Q: The target is the transcription antitermination protein NusB from Rhodospirillales: MTPNPSVAKRSSARLAAVQTLYQMDMTGVSAEQALADAKERRANEPRGRLAEPDTSLLGQIVRGVSTDSQSLDEAIGGALTGDWTVERLEAVLRAIIRAGAWELSAKPQTPTRVCISEWVDVAHAFYSGPEPGLVNAVLDRLAQSLRPEGPGRGDLGRAGG

The starting minibinder is: DDDDDDDDDEEERDLILEFVFRLFELRYAYNRGPDKEYYKERLKEAEKLFKRLRDKLSDKQVKRAKEAFKEIKEAEQ

Predicted complex (target, then binder):
């Protein structure tokens, strides 16, 4: 089934956000420079297999993660188990989890289950191993602390169990 | 004696950014796209860039590149 165009644009935005955050992690460029680079590289894509990203969502994720990185990393660190730290995560996986944590915090109107499912889907684009399961587990634990009694979590918790 | 190194650093950074973008596209689109011949050519170009950049890439970048190439090649089978 072909997804709704708006859904496809948001999915593309989340993928582009991960790439942009990864680029910033690898090169140290600013969020604005990384977003400009991402726009230029997408314009050069042959055929454009991915839908055009929702540029508002893309920008919100990249700027939001950049602005809130310390608080997001603290929350993520609390959700990781064992001796794992945010710095020990692979860079793509770290970008996915940071972006998911940001969306859980910044978009309380998006149901928790939907938000987590979208970011797990992003992880599936990059990993064939256990990493999507880790994203699911970490974001689920984060939702418990970031959205303890919010309408989105409460509604999804009752419905999804 | 390194007057061109500043320009080489900018070019090198641009090539690393291009490589990272190609790796991202290959990891995502290759596993989900129907046009494998098109992506074989892009894989060859990405491998060529990797060989050019290998001594300039961090250990993390080398690891990520090798993982991506392995995943793409296994999907070919």
């Amino acid at each position: 089934m072909t997804p709704n165009p708006s859904v496809a644009k948001r999915s593309s935005a989340r993928l582009a956000a991960v790439q942009t955050l990864y680029q910033m992690d690898m090169t140290g460029v600013s969020a604005e420079q990384a977003l400009a680079d991402a726009k230029e590289r997408r314009a050069n894509e042959p055929r454009g297999r991915l839908a055009e990203p929702d540029t508002s969502l893309l920008g919100q994720i990249v700027r939001g993660v950049s602005t809130d990185s310390q608080s997001l990393d603290e929350a993520i660190g609390g959700a990781l188990t064992g001796d794992w730290t945010v710095e020990r995560l692979e860079a793509v996986l770290r970008a996915i989890i940071r972006a998911g944590a940001w969306e859980l915090s910044a978009k309380p109107q998006t149901p928790t289950r939907v938000c987590i499912s979208e970011w797990v889907d992003v992880a599936h684009a990059f990993y064939s191993g256990p990493e999507p399961g880790l994203v699911n587990a970490v974001l689920d634990r984060l939702a418990q602390s970031l959205r303890p009694e919010g309408p989105g979590r409460g509604d999804l918790g009752r419905a999804g169990g | 004696d390194d007057d061109d190194d500043d320009d080489d650093d900018e070019e090198e950074r641009d090539l690393i950014l291009e490589f990272v973008f190609r790796l991202f596209e290959l990891r995502y689109a290759y596993n989900r796209g129907p046009d494998k011949e098109y992506y074989k050519e892009r894989l060859k170009e990405a491998e060529k860039l990797f060989k050019r950049l290998r001594d300039k890439l961090s250990d993390k970048q080398v690891k990520r590149a090798k993982e991506a190439f392995k995943e793409i090649k296994e999907a070919e089978q």

A: All structures and binding changes discussed here are computed predictions, not measurements.

Q: Could p.Glu18Met with p.Tyr28Lys boost the binder's predicted affinity for NusB?

A: No, the pair is expected to reduce it. These mutations remove a negative charge from helix 1 and put a positive one in the following loop. Neither design docks reliably in the model, so contacts cannot explain the drop. The starting design remains the current lead.

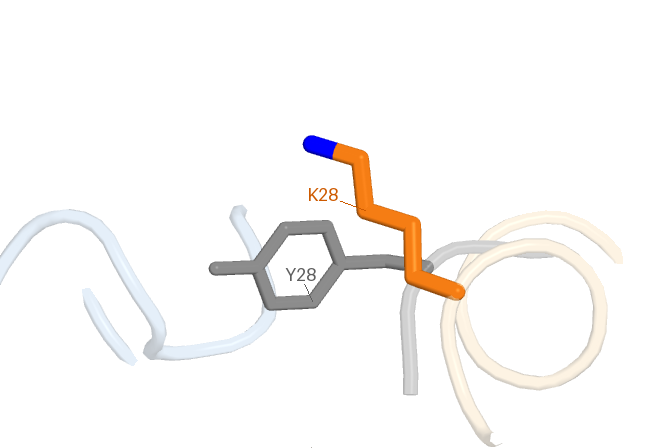
The p.Tyr28Lys site, with the old binder overlaid on the new pose, shows the old side chain in gray and the new in orange; target residues, blue in close-ups, are too distant to appear. The close-ups each come from a single predicted structure, whose polar contacts are dashed; the text goes by what most predictions agree on, which may be fewer bonds.

Q: Before I order p.Phe24Tyr, does it hurt predicted binding?

A: Yes, modelled binding suffers. The mutation adds a hydroxyl to an aromatic ring in helix 1, but the binder's placement is too uncertain to say why that matters. Phe24 stays.

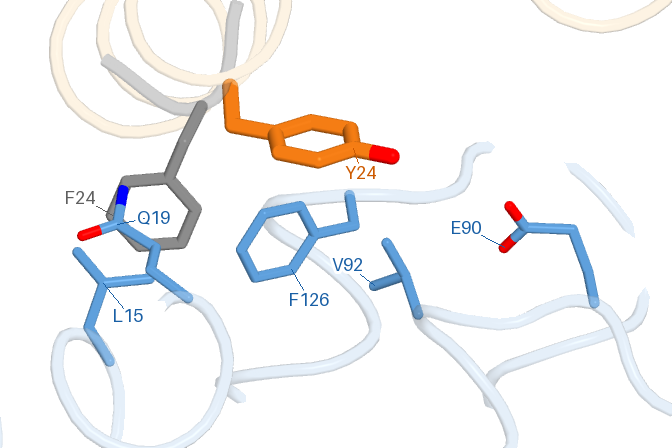
The p.Phe24Tyr site with target Leu15, Gln19, Glu90, Val92 and Phe126.

Q: Does modelled binding survive p.Phe24Asp intact?

A: Yes, it is predicted to stay about level. With no dependable pose before or after, swapping the ring for a small acid reveals little about the position. The current lead is unchanged.

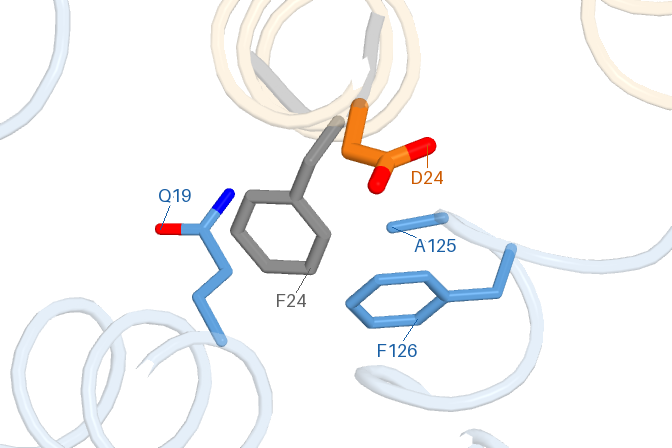
The p.Phe24Asp site, old binder overlaid on the new pose, with target Gln19, Ala125 and Phe126.

Q: Could p.Phe24Tyr together with p.Tyr39Gly strengthen predicted binding?

A: No, it is expected to weaken. Glycine removes a large side chain from helix 2 and generally destabilizes helices, but there is still no trustworthy interface to interpret. Neither mutation is kept.

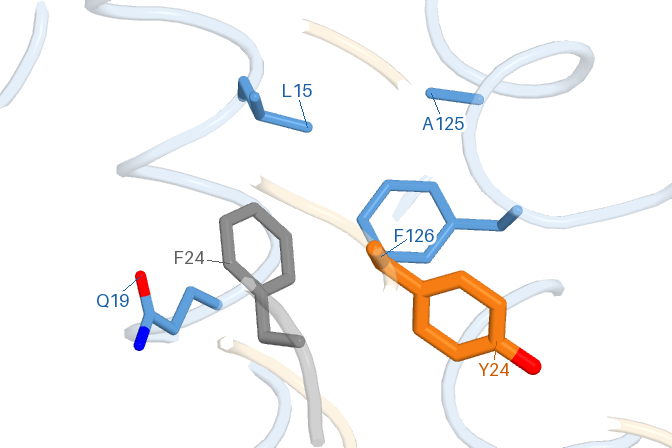
The p.Phe24Tyr site with target Leu15, Gln19, Ala125 and Phe126.

Q: Before p.Arg27Leu and p.Tyr28Gln go on the order sheet, do they hurt in the model?

A: No, predicted binding improves greatly, and the binder now takes a well-defined pose. Its Leu27, in helix 1, rests against target Tyr22, while Gln28, in the loop, meets target Phe126. Leucine plausibly suits that aromatic surface better than charged arginine, though this round cannot divide the credit. The double mutant becomes the current lead.

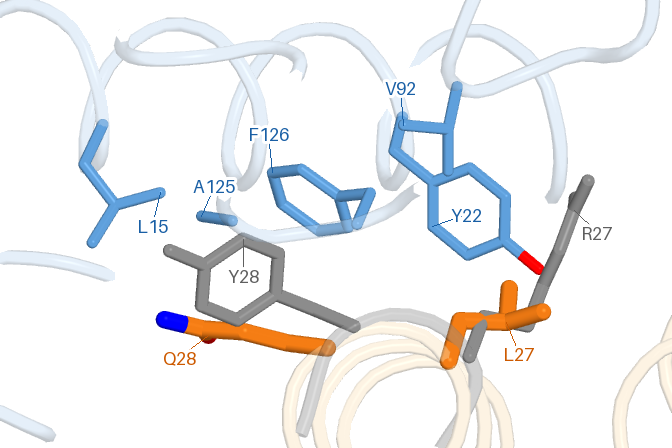
The p.Arg27Leu and p.Tyr28Gln sites, old binder overlaid on the new pose, with target Leu15, Tyr22, Val92, Ala125 and Phe126.

Q: Does that predicted binding survive p.Phe24Thr?

A: No, it weakens sharply in the model. Binder Phe24 nestles among target Val18, Gln19, Tyr22, Val92 and Phe126, and with threonine the pose becomes uncertain. A small polar side chain probably cannot fill this largely hydrophobic patch. Phe24 stays.

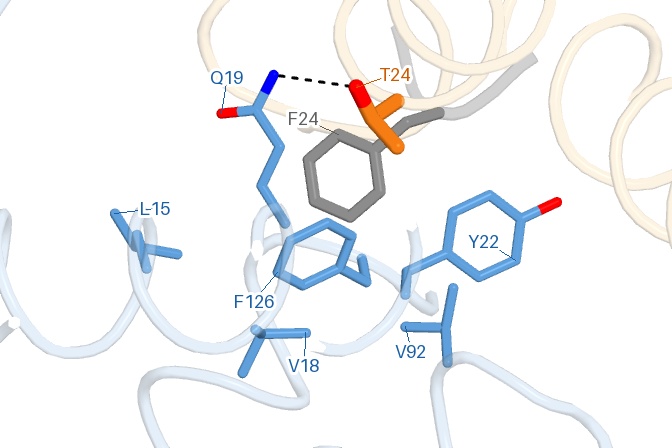
The p.Phe24Thr site with target Leu15, Val18, Gln19, Tyr22, Val92 and Phe126.

Q: Could p.Phe24Tyr boost computed affinity on the current lead?

A: No, it is predicted to lower it. Tyrosine keeps most of the ring's contacts and hydrogen-bonds to the backbone of target Leu15, but loses target Val92. Binder Ala29 and Arg32 gain hydrogen bonds to the target backbone, while binder Val20 leaves target Thr27. Accommodating the hydroxyl may cost more in fit than these bonds repay, and the mutation is dropped.

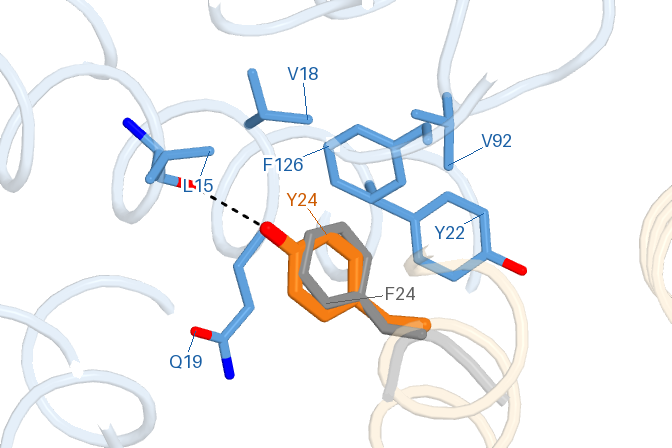
The p.Phe24Tyr site with target Leu15, Val18, Gln19, Tyr22, Val92 and Phe126.

Q: Before I order p.Glu18Lys with p.Leu23Met, is the pair expected to hurt?

A: Yes, predicted binding suffers. In helix 1, Glu18 forms a salt bridge with target Arg41, whereas Lys18 finds no lasting partner. Met23 lies against target Tyr22, which Leu23 only grazes, and the hydrogen bond from binder Leu17's backbone to target Gln23 disappears. Either mutation could be responsible, and neither is kept.

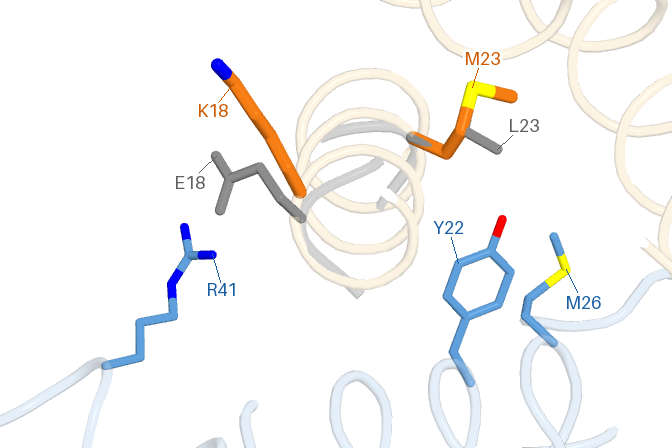
The p.Leu23Met and p.Glu18Lys sites with target Tyr22, Met26 and Arg41.

Q: Does modelled binding come through p.Gln28Asn intact?

A: Yes, the prediction is essentially unchanged. Both amides lean on target Phe126, suggesting that this loop position tolerates a shorter reach. The current lead keeps Gln28.

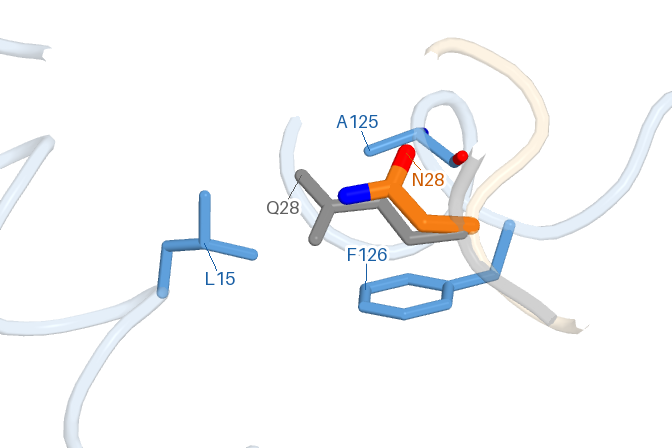
The p.Gln28Asn site with target Leu15, Ala125 and Phe126.

Q: Could p.Ala75Lys raise predicted affinity?

A: Yes, it is expected to. Ala75, in helix 3, has no stable contact with NusB, but lysine reaches the backbone of target Phe126 and donates a hydrogen bond. That reach may explain the gain, although other contacts shift: binder Leu17 loses its hydrogen bond to target Gln23 and touches target Asp37, and binder Val20 leaves target Thr27. Lys75 joins the current lead.

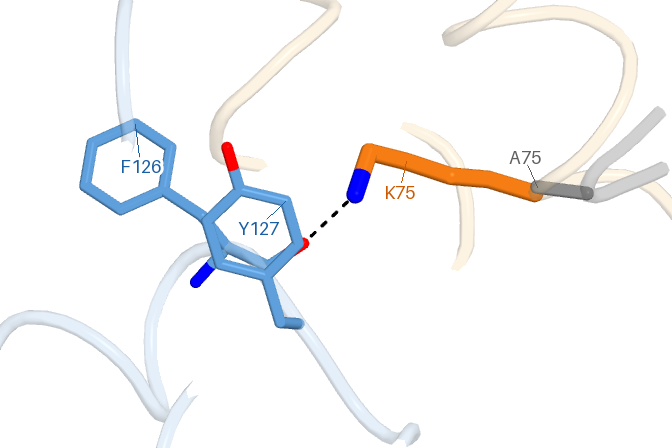
The p.Ala75Lys site with target Phe126 and Tyr127.

Q: Before I list p.Leu27Arg for ordering, does it harm predicted binding?

A: Yes, modelled binding suffers badly. Restoring arginine removes leucine's contact with target Tyr22, and the binder no longer docks convincingly. Because Gln28 is still present, this round isolates Leu27 as important, probably for its nonpolar fit against the ring. Leu27 stays.

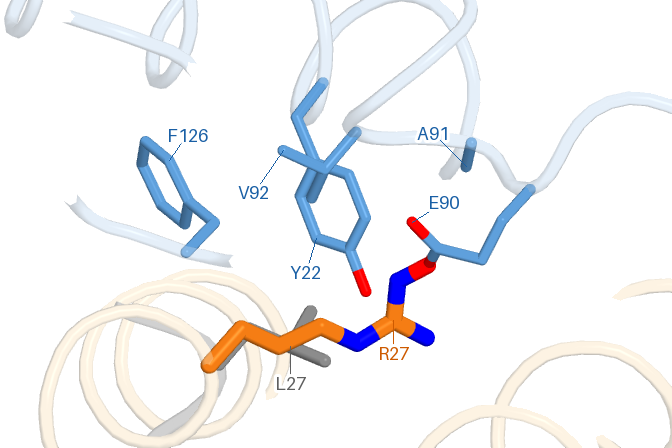
The p.Leu27Arg site with target Tyr22, Glu90, Ala91, Val92 and Phe126.

Q: Does computed binding survive p.Leu17Ala intact?

A: Yes, and it is predicted to improve. Leu17, in helix 1, touches target Gln23 and Asp37, while Ala17 instead hydrogen-bonds to that glutamine through its backbone. A small, helix-friendly residue may settle more easily beside these polar groups than a bulky hydrophobic one. Ala17 is carried forward.

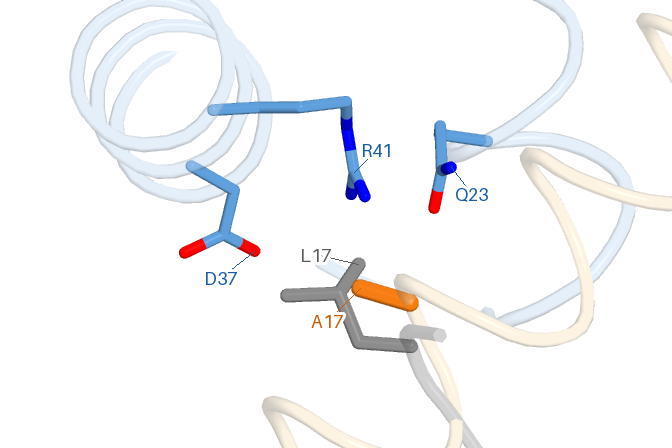
The p.Leu17Ala site with target Gln23, Asp37 and Arg41.

Q: Could p.Glu18Asp plus p.Glu25Met boost modelled affinity?

A: No, a large loss is predicted. Asp18 keeps the charge but loses the salt bridge to target Arg41, perhaps because it is shorter. Binder position 25, also in helix 1, has no persistent target contact either way. Binder Ala17 and Gln61 lose their hydrogen bonds to NusB, and Ala29 slips off target Phe126. The blame cannot be divided, and both mutations are dropped.

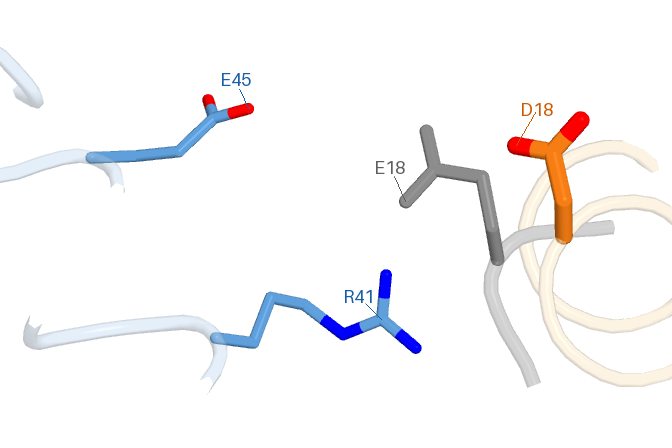
The p.Glu18Asp site with target Arg41 and Glu45.

Q: Before I order p.Ala29Glu with p.Arg64Lys, do they hurt in the model?

A: No, they actually help predicted binding. In the loop, Glu29 keeps alanine's backbone-to-backbone hydrogen bond with target Ala125 and extends its packing from target Phe126 to Ala125 and Tyr127. In helix 3, Lys64 preserves arginine's salt bridge and hydrogen bond with target Asp25 and its contact with Met26.

The broader loop contact may be the benefit, but neither mutation is tested alone. The gain comes even though binder Glu74 nears the like-charged target Glu90 and binder Glu18 loses its salt bridge, so that bridge appears dispensable. Both mutations enter the current lead.

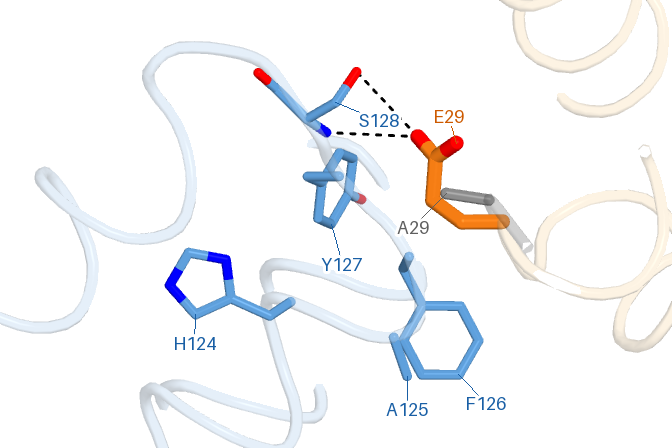
The p.Ala29Glu site with target His124, Ala125, Phe126, Tyr127 and Ser128.

Q: Does predicted binding survive p.Leu23Ile intact?

A: No, it weakens in the model. Leu23 only brushes target Tyr22 and Met26, while isoleucine sits against Tyr22, so contacts do not explain the loss. Methionine also makes that contact in an unsuccessful pair, which suggests that adding it is no sure benefit. Leu23 stays.

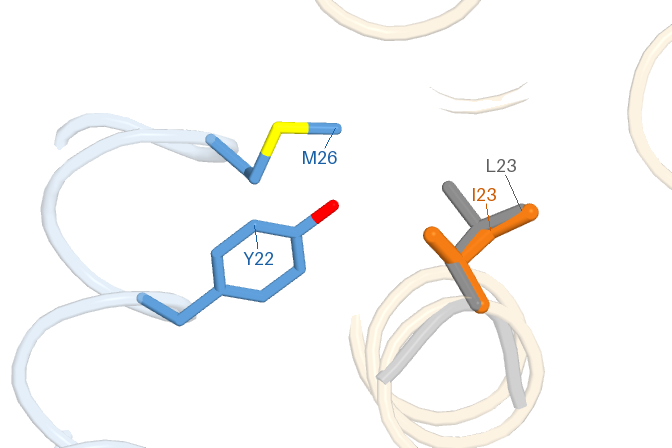
The p.Leu23Ile site with target Tyr22 and Met26.

Q: Could p.Val20Tyr with p.Gln61Trp boost predicted affinity?

A: No, it is expected to fall steeply. Val20, in helix 1, fits against target Tyr22, Gln23, Met26 and Thr27, and tyrosine loses the Gln23 contact. In helix 3, Trp61 touches target Thr27 but gives up glutamine's hydrogen bond to its backbone. Binder Lys64 loses its salt bridge, although Glu18 and Lys75 gain bridges to target Arg41 and Glu90. The larger rings may crowd the interface, but their effects cannot be separated. Neither is kept.

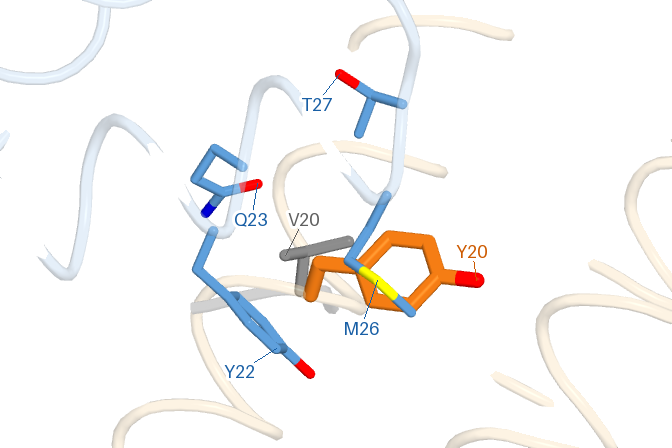
The p.Val20Tyr site with target Tyr22, Gln23, Met26 and Thr27.

Q: Which design comes out best overall?

A: The one carrying p.Leu17Ala, p.Arg27Leu, p.Tyr28Gln, p.Ala29Glu, p.Arg64Lys and p.Ala75Lys. It is predicted to bind far better than the start, with a confidently modelled interface.

Its sequence is: DDDDDDDDDEEERDLIAEFVFRLFELLQEYNRGPDKEYYKERLKEAEKLFKRLRDKLSDKQVKKAKEAFKEIKEKEQ

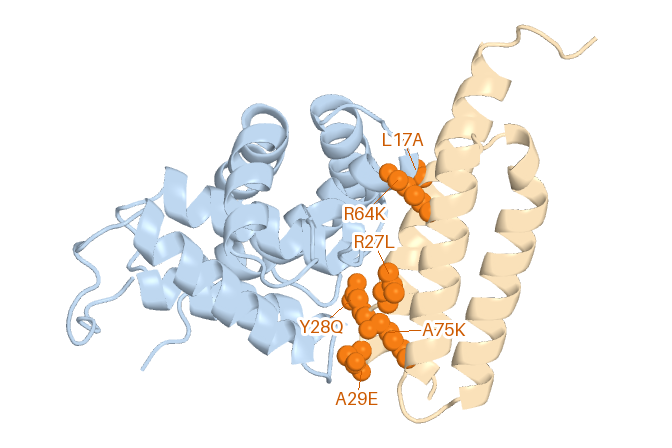
The whole final complex, with the target pale blue, the binder pale orange and side chains that differ from the start as orange spheres.

Q: What does this target want from a binder?

A: The predictions favor a hydrophobic face on binder helix 1: phenylalanine at 24 between target Tyr22, Val92 and Phe126, leucine at 27 against Tyr22, and compact valine at 20 beside Met26 and Thr27. They also prefer alanine to leucine at binder position 17, and leucine to isoleucine at 23.

Around that core, they favor contacts with target Ala125 to Tyr127, made by an amide side chain at binder position 28, the backbone at 29 and a long hydrogen-bond donor, lysine, at 75. Glu29 and Lys64 are favored as a pair, with the positive charge facing target Asp25, and the best design retains Gln61's hydrogen bond to target Thr27.

They argue against threonine or tyrosine at binder position 24, arginine at 27, and large aromatics at 20 and 61 together. Every pair that replaces Glu18 also fares worse, so keeping it is prudent, although its own contribution is unresolved. Extra hydrogen bonds or salt bridges do not appear to compensate for disturbing the fit of the core.